# Tuning a minibinder against a Chloroflexota nucleotidyltransferase domain

The target is a nucleotidyltransferase domain-containing protein from Chloroflexota: MRGRRVENAPEGNRLLERQTLLEQELRRVVEALRGSGTQLIVLFGSAARGEIAPWSDLDIIVVLDSELSFIKRLGWLYERIQPRVGLDLLAYTPQEFEAIRQRPFIRQAMEEGKVLYEARSNP

The starting design is a 67-residue minibinder: SEEEELIKEFMALAKEAAKLIKIDPSLEPLKNTISRVVMIEDDPEIIKEAIEFMKSLIEELKKKAKQ

This is the structural model for those sequences.
């Protein structure tokens, strides 16, 4: 008698579909933010660790130029991105990022993170 | 402390927003990110701004519920 494998076939396909959806969304996010004074986009959290489930969300840190306050900047970014999957976004100016770089949460996120975009400093 | 009271106020608003978010689920990603910000940032001015955002979000959701 085969063991109970009730979740294998349909769950395997749904995980592959989720991974594809998340990869497509990451490309959309990079394209939406590229070139608007954006210096760095980093994926962190479960997706960066390869821990994808059918309900997995994206965790992203963005470093970009902005005149908006911290909360209003997030609102502006969500309007620009119009995310289609769960997206948790932290957005810092370069100055703010340097000030918070050593905090344990940020260090861990950057340590596990995958750089999705980094602006070149080549004039 | 001021920070603890601000976080308490925010969490109450976040619970209310969570009950209403089904009215416009497109606002859920921003709502969730702002909740994470309050968990990470200890700057009272950022937490105060998050409180004001959440109040506005709740009012928007209540307005949509009446349409």
């Amino acid at each position: 008698m085969r063991g109970r494998r009730v979740e294998n076939a349909p769950e395997g396909n749904r995980l592959l579909e989720r991974q594809t959806l998340l990869e497509q969304e990451l490309r959309r996010v990079v394209e939406a933010l590229r070139g608007s004074g954006t210096q760095l986009i980093v994926l962190f959290g479960s997706a960066a660790r390869g821990e994808i489930a059918p309900w997995s969300d994206l965790d992203i840190i963005v470093v970009l130029d902005s005149e908006l306050s911290f909360i209003k900047r997030l609102g502006w970014l969500y309007e620009r991105i119009q995310p289609r999957v769960g997206l948790d976004l932290l957005a810092y100016t370069p100055q703010e990022f340097e000030a918070i770089r050593q905090r344990p949460f940020i260090r861990q996120a950057m340590e596990e993170g995958k750089v999705l975009y980094e602006a070149r400093s080549n004039p | 402390s001021e920070e603890e009271e601000l976080i308490k106020e925010f969490m109450a608003l976040a619970k209310e927003a969570a009950k209403l978010i089904k009215i416009d689920p497109s606002l859920e990603p921003l709502k969730n990110t702002i909740s994470r910000v309050v968990m990470i940032e200890d700057d009272p001015e950022i937490i105060k701004e998050a409180i004001e955002f959440m109040k506005s979000l709740i009012e928007e959701l209540k307005k949509k519920a009446k349409q």

All structures and binding effects here are computed predictions, and none has been measured.

1. L30Q changes a leucine in the binder's second helix that rests against the target's L74, G75 and Y78. Would it improve predicted binding? No, it is a large setback. Q30 finds no lasting contact, and the binder's P29 and T33 lose their packing against Y78. Glutamine is probably too polar for this greasy face of a target helix, and the starting sequence remains the working design.

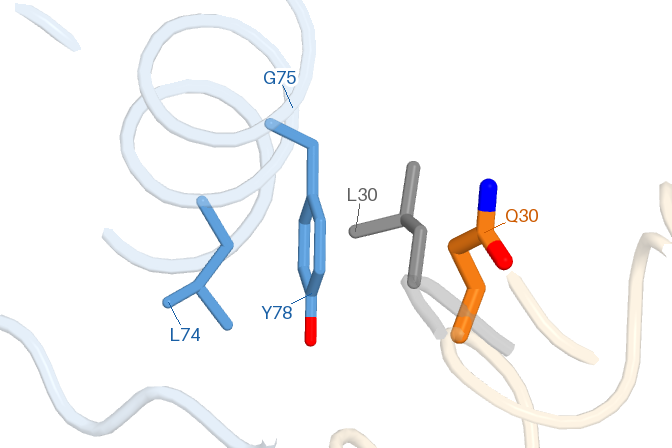
L30Q near target L74, G75 and Y78, with the old side chain gray, the new one orange and target residues blue. Here and below, any dashes link polar atoms that lie close in one sampled model; the text counts only contacts that most of the models share.

2. R36H, on the same binder helix, replaces an arginine that forms salt bridges with target D59 and D88. Does it weaken or strengthen modelled binding? It strengthens it, and R36H enters the working design. H36 packs and hydrogen bonds with D88, and the binder's T33 gains its own hydrogen bond to that aspartate. Arginine's bulky tip may fit less neatly here, despite its attractive charge.

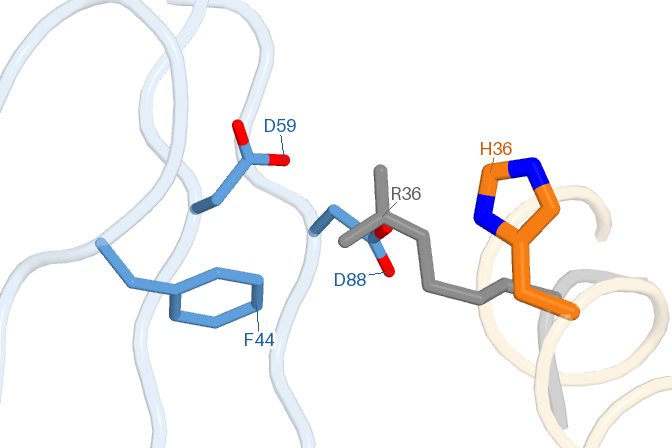
R36H with target F44, D59 and D88.

3. S26T/E41W alters a second-helix serine with no regular target contact and a loop glutamate that hydrogen bonds to target Y92 and pairs with R103. How does predicted binding shift, if at all? It shifts far downward, and the binder has no reliable placement. Losing the glutamate's polar links is a plausible cause, though this step cannot separate the two mutations.

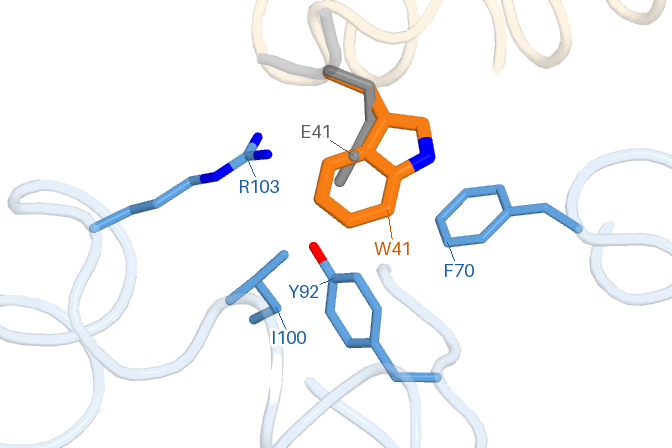
E41W with target F70, Y92, I100 and R103.

4. L30W/V37W puts tryptophans in place of the leucine beside target L74, G75 and Y78 and a second-helix valine touching target F70. Is the pair predicted to strengthen or weaken binding? It is predicted to weaken it greatly, leaving the binding position uncertain. Either large ring, or both, may crowd a surface that smaller hydrophobic side chains already fill.

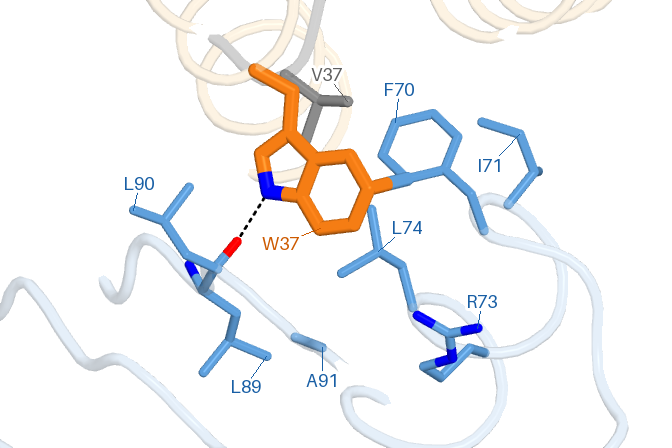
V37W amid target residues including F70, L74, L89 and L90.

5. T33F replaces a second-helix threonine that nestles against target L74 and Y78 and hydrogen bonds to Y78 and D88. Would this variant improve on the working design? No, predicted binding is far worse. The binder adopts a different pose, with F33 against target F70 and I71. Phenylalanine has no hydroxyl for those bonds and is probably too big for the original site.

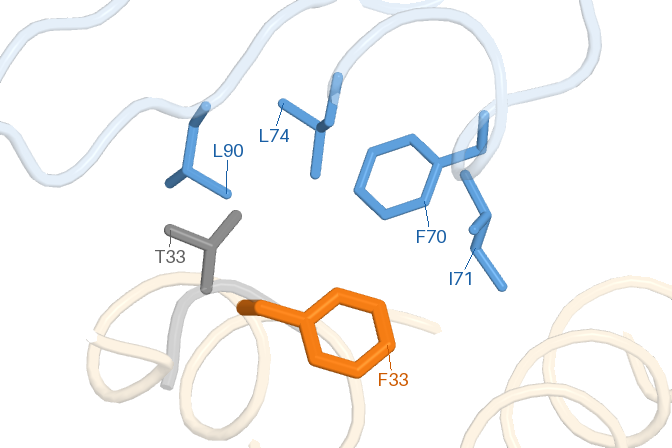
T33F near target F70, I71, L74 and L90, with the old binder laid onto the new pose.

6. E41W now comes alone, replacing the glutamate linked to target Y92 and R103. Does it weaken or strengthen computed binding? It weakens it sharply, and no dependable pose emerges. This mutation is therefore enough to account for the loss in step 3. Tryptophan cannot offer R103 a negative charge, which is the likely problem.

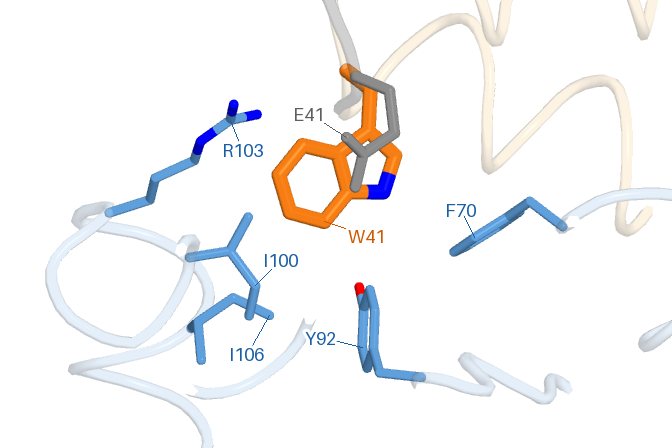
E41W with target F70, Y92, I100, R103 and I106.

7. L30R/T33V changes two binder residues that contact target L74 and Y78, the threonine also bonding to Y78 and D88. Which way does predicted binding move? Steeply downward. R30 makes a salt bridge with target E79 in place of the leucine's packing, while V33 only grazes L74, L87, D88 and L89. One new charge pair apparently cannot repay the combined loss of a hydrophobic contact and a hydroxyl.

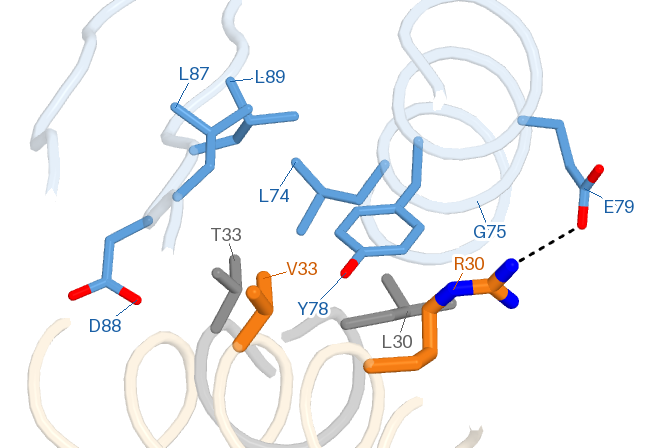
L30R/T33V with target L74, Y78, E79 and the L87 to L89 stretch.

8. S26T/P29Y changes the serine that has no regular partner and a nearby second-helix proline that touches target Y78. Is binding predicted to strengthen or weaken? It is predicted to strengthen, and both mutations join R36H in the working design. T26 meets target Y78 and P83, while Y29 spreads across Y78, P83, V85 and G86. The binder's E49 also gains packing against target S69. Broader coverage of the P83 loop probably helps, though neither mutation can be credited alone.

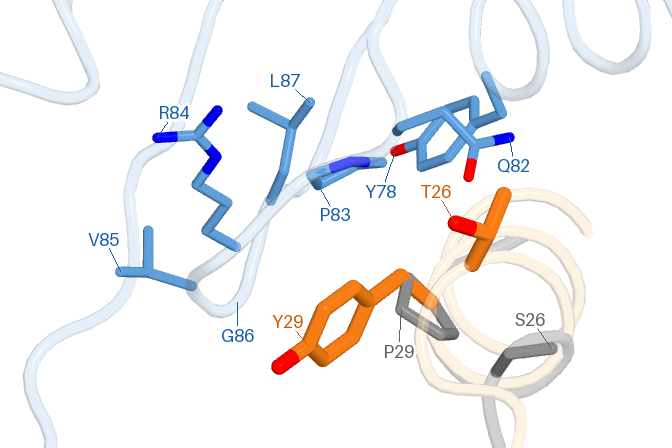
S26T/P29Y beside target Y78 and the Q82 to L87 stretch.

9. T33F is tried on this updated binder, where the threonine touches target L74 and hydrogen bonds to Y78, D88 and the L87 backbone. Would it improve modelled binding here? No, it is a major setback, with no trustworthy placement. The extra contacts nearby do not appear to make up for losing a small polar side chain at the center.

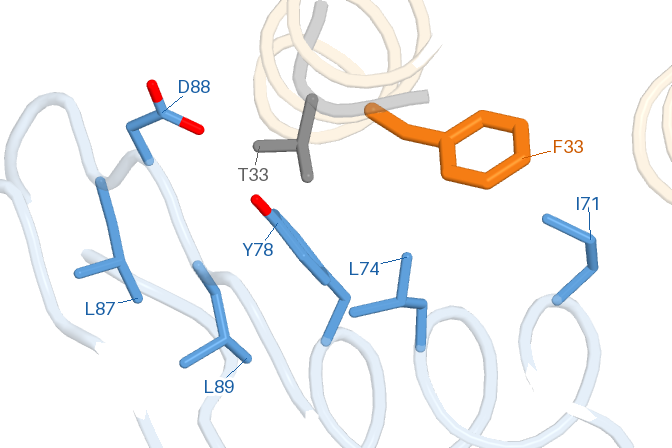
T33F with target I71, L74, Y78, L87, D88 and L89.

10. T33F/H36K replaces that threonine along with the histidine, which hydrogen bonds to target D88 and also touches F105. Does the pair weaken or strengthen predicted binding? It weakens it greatly, and the complex is unresolved. Both of these binder contacts with D88 change at once, but T33F alone already causes a loss of this kind, so we learn little about lysine.

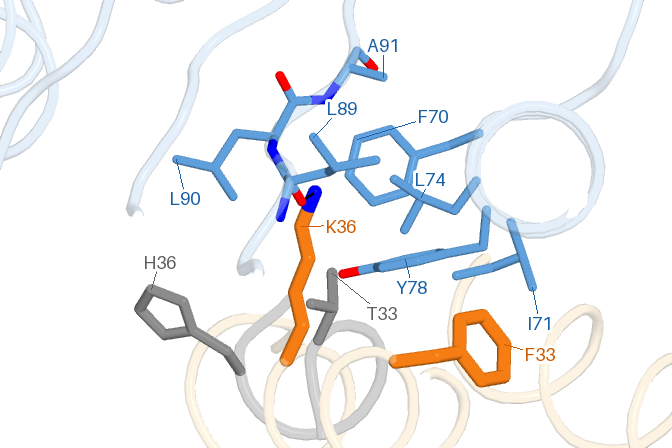
T33F/H36K among target residues including F70, L74, Y78 and L89.

11. T33F/E41W exchanges two polar binder residues for aromatics: the threonine bonded to target Y78, L87 and D88, and the glutamate bonded to Y92 and R103. How does computed binding shift? Far downward, without a convincing pose. Each mutation has been harmful by itself, and together they probably remove anchors from two separate parts of the site.

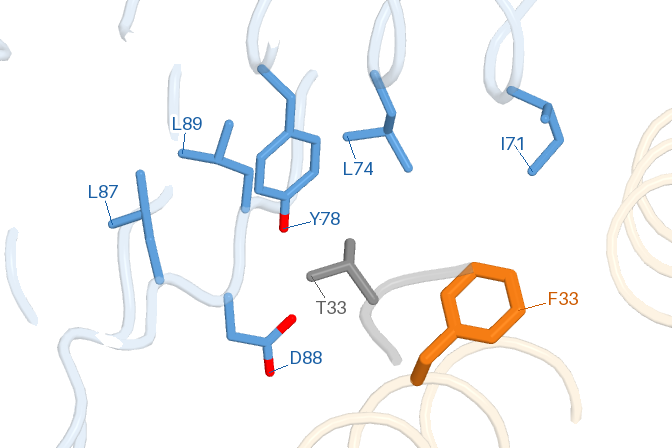
T33F with target I71, L74, Y78 and L87 to L89.

12. E41W by itself now goes into the binder carrying T26 and Y29, again replacing the partner of target Y92 and R103. Is it predicted to strengthen or weaken binding? To weaken it, although less severely than before. W41 lies against target Y92, R103 and I106, but the hydrogen bond and salt bridge are gone. Binder T33, I40 and I46 also lose packing with target L74, L90 and F70, respectively, which suggests the ring disturbs the wider fit.

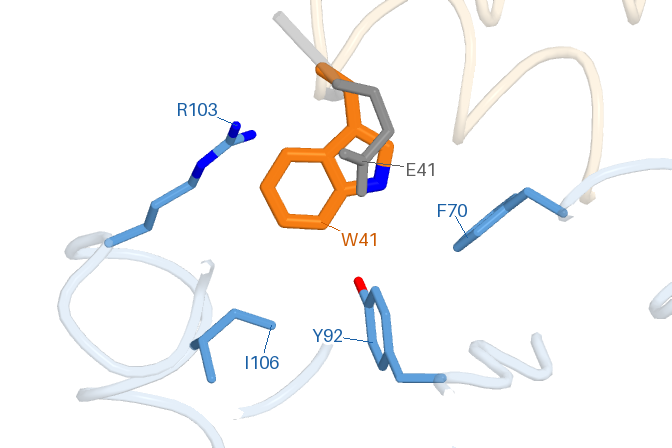
E41W with target F70, Y92, R103 and I106.

13. H36K alone replaces the histidine that contacts target D88 and F105. Would it improve predicted binding? No, it is a lateral change, and the working design keeps H36. K36 stays against D88 and forms a salt bridge with it, while its F105 contact and the binder's I40 contact with target L90 drop away. The gains and losses seem to cancel, so D88 can apparently take either a hydrogen bond or a charge pair from this position.

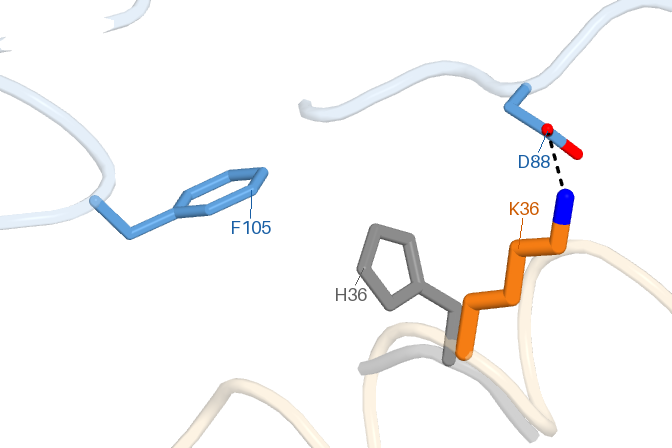
H36K with target D88 and F105.

14. T33F/E49D combines the swap of the threonine bonded to target Y78, L87 and D88 with a shorter acid in the binder's third helix. There, E49 hydrogen bonds to target S69 and the backbone of I71 and K72. Does modelled binding weaken or strengthen? It weakens greatly, and the pose is in doubt. Aspartate might fall short of those partners, but T33F is sufficient to explain the outcome.

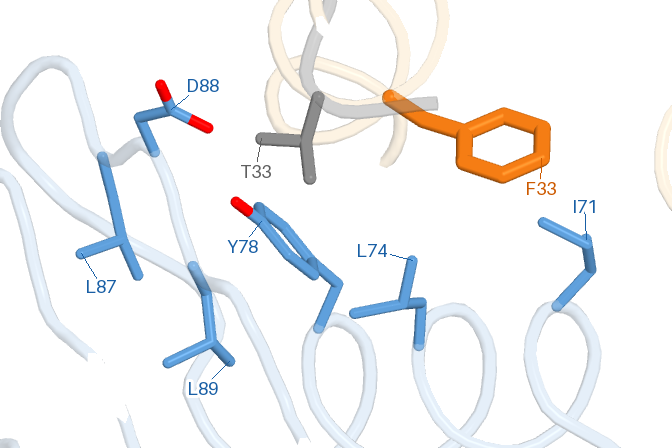
T33F near target L74, Y78 and D88, with the variant laid onto the earlier design's pose.

15. L30K/D42A replaces the leucine on target L74, G75 and Y78 and a binder loop aspartate that just brushes target R103. What happens to predicted binding? It drops a long way, and the binder finds no clear position. A charge on the hydrophobic patch is the likelier culprit, in line with the other polar replacements for L30, though D42A may contribute.

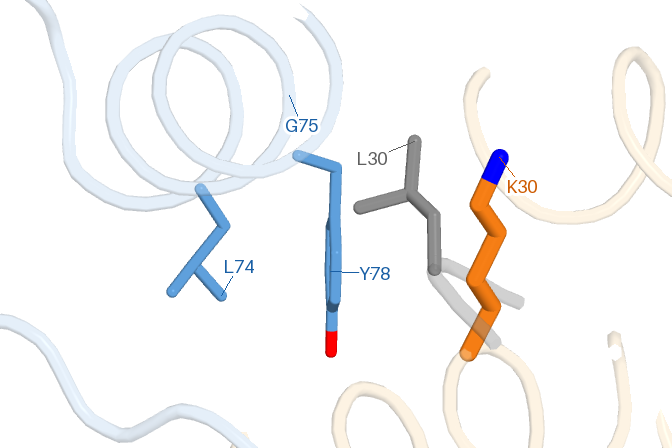
L30K with target L74, G75 and Y78.

16. L30Y/E49L changes the same leucine and the glutamate that bonds to target S69, I71 and K72. Is this predicted to strengthen or weaken binding? To weaken it by a wide margin, with no credible pose. Tyrosine may be too large for the space over G75, and leucine cannot make the glutamate's hydrogen bonds. Either could be responsible.

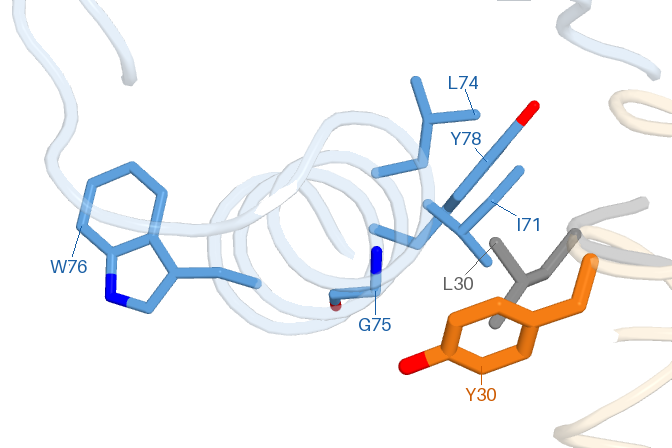
L30Y with target I71, L74, G75, W76 and Y78.

17. T26H/I46W enlarges the threonine against target Y78 and P83 and a third-helix isoleucine against target F70 and I71. Would the pair improve computed binding? No, it is a large step back. H26 keeps only a faint touch on P83, while W46 contacts target F70, Y92 and E96 but leaves I71. Binder E49 loses its bond to the K72 backbone, and T33 gains one to the target's L89 backbone. The larger side chains may unsettle the fit, but the contacts do not fully explain so big a drop.

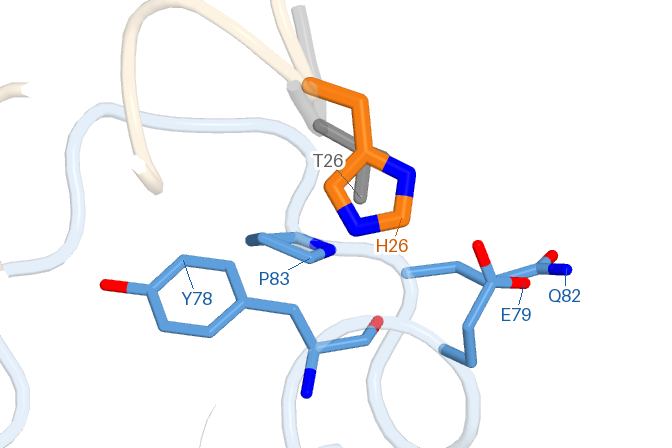
T26H with target Y78, E79, Q82 and P83.

18. I34S replaces a second-helix isoleucine that leans on target I71. Does it weaken or strengthen predicted binding? It weakens it sharply, and the binder cannot be placed with confidence. Small, polar serine probably leaves I71 poorly covered, and it may also loosen the binder's own core.

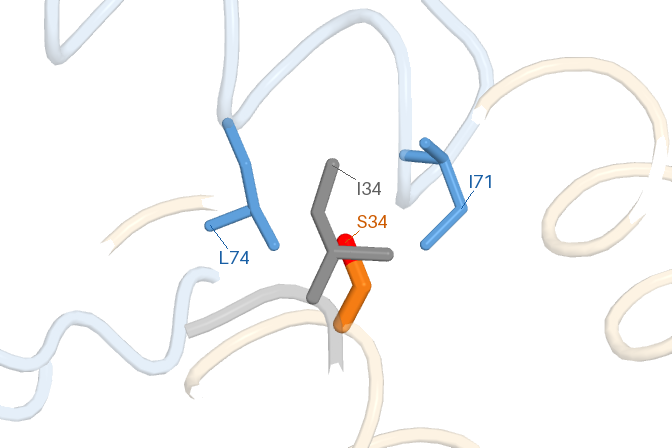
I34S with target I71 and L74.

The best design overall comes from step 8 and carries S26T/P29Y/R36H. It is predicted to bind far better than the starting design, with a confidently modelled interface.

Its sequence is: SEEEELIKEFMALAKEAAKLIKIDPTLEYLKNTISHVVMIEDDPEIIKEAIEFMKSLIEELKKKAKQ

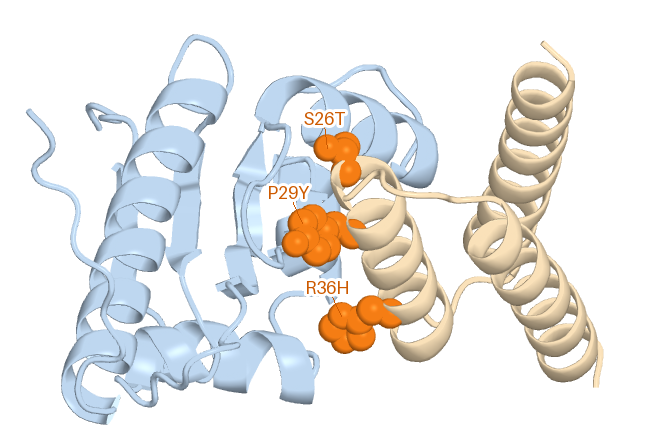
The whole final complex, with the target pale blue, the binder pale orange and the side chains that differ from the start as orange spheres.

For this target, the predictions favor medium-sized hydrophobic side chains along the helix bearing F70, I71, L74, G75 and Y78. Binder L30 and I34 have the clearest support, since a single polar mutation at either is very costly. V37, I46, A50 and F53 complete the cover over target F70 and I71, and I40 meets target L90 and F105, although none of these is tested alone.

The favored polar contacts are specific. Binder position 33 suits threonine, a small residue whose hydrogen bonds reach target Y78, D88 and the L87 backbone. Position 36 needs a partner for D88, with histidine and lysine about equal and histidine ahead of arginine. Position 41 suits glutamate, facing target Y92 and R103. Binder E49 caps the start of the target helix at S69, I71 and K72, though its separate value is unknown.

Added bulk is favored at the edge, where binder T26 and Y29 together cover target Y78 and the P83 loop. Elsewhere, the predictions argue against aromatics at binder positions 33 and 41 and polar residues at 30 and 34. Paired mutations also suggest avoiding charges at 30 and large rings at 30, 37 and 46.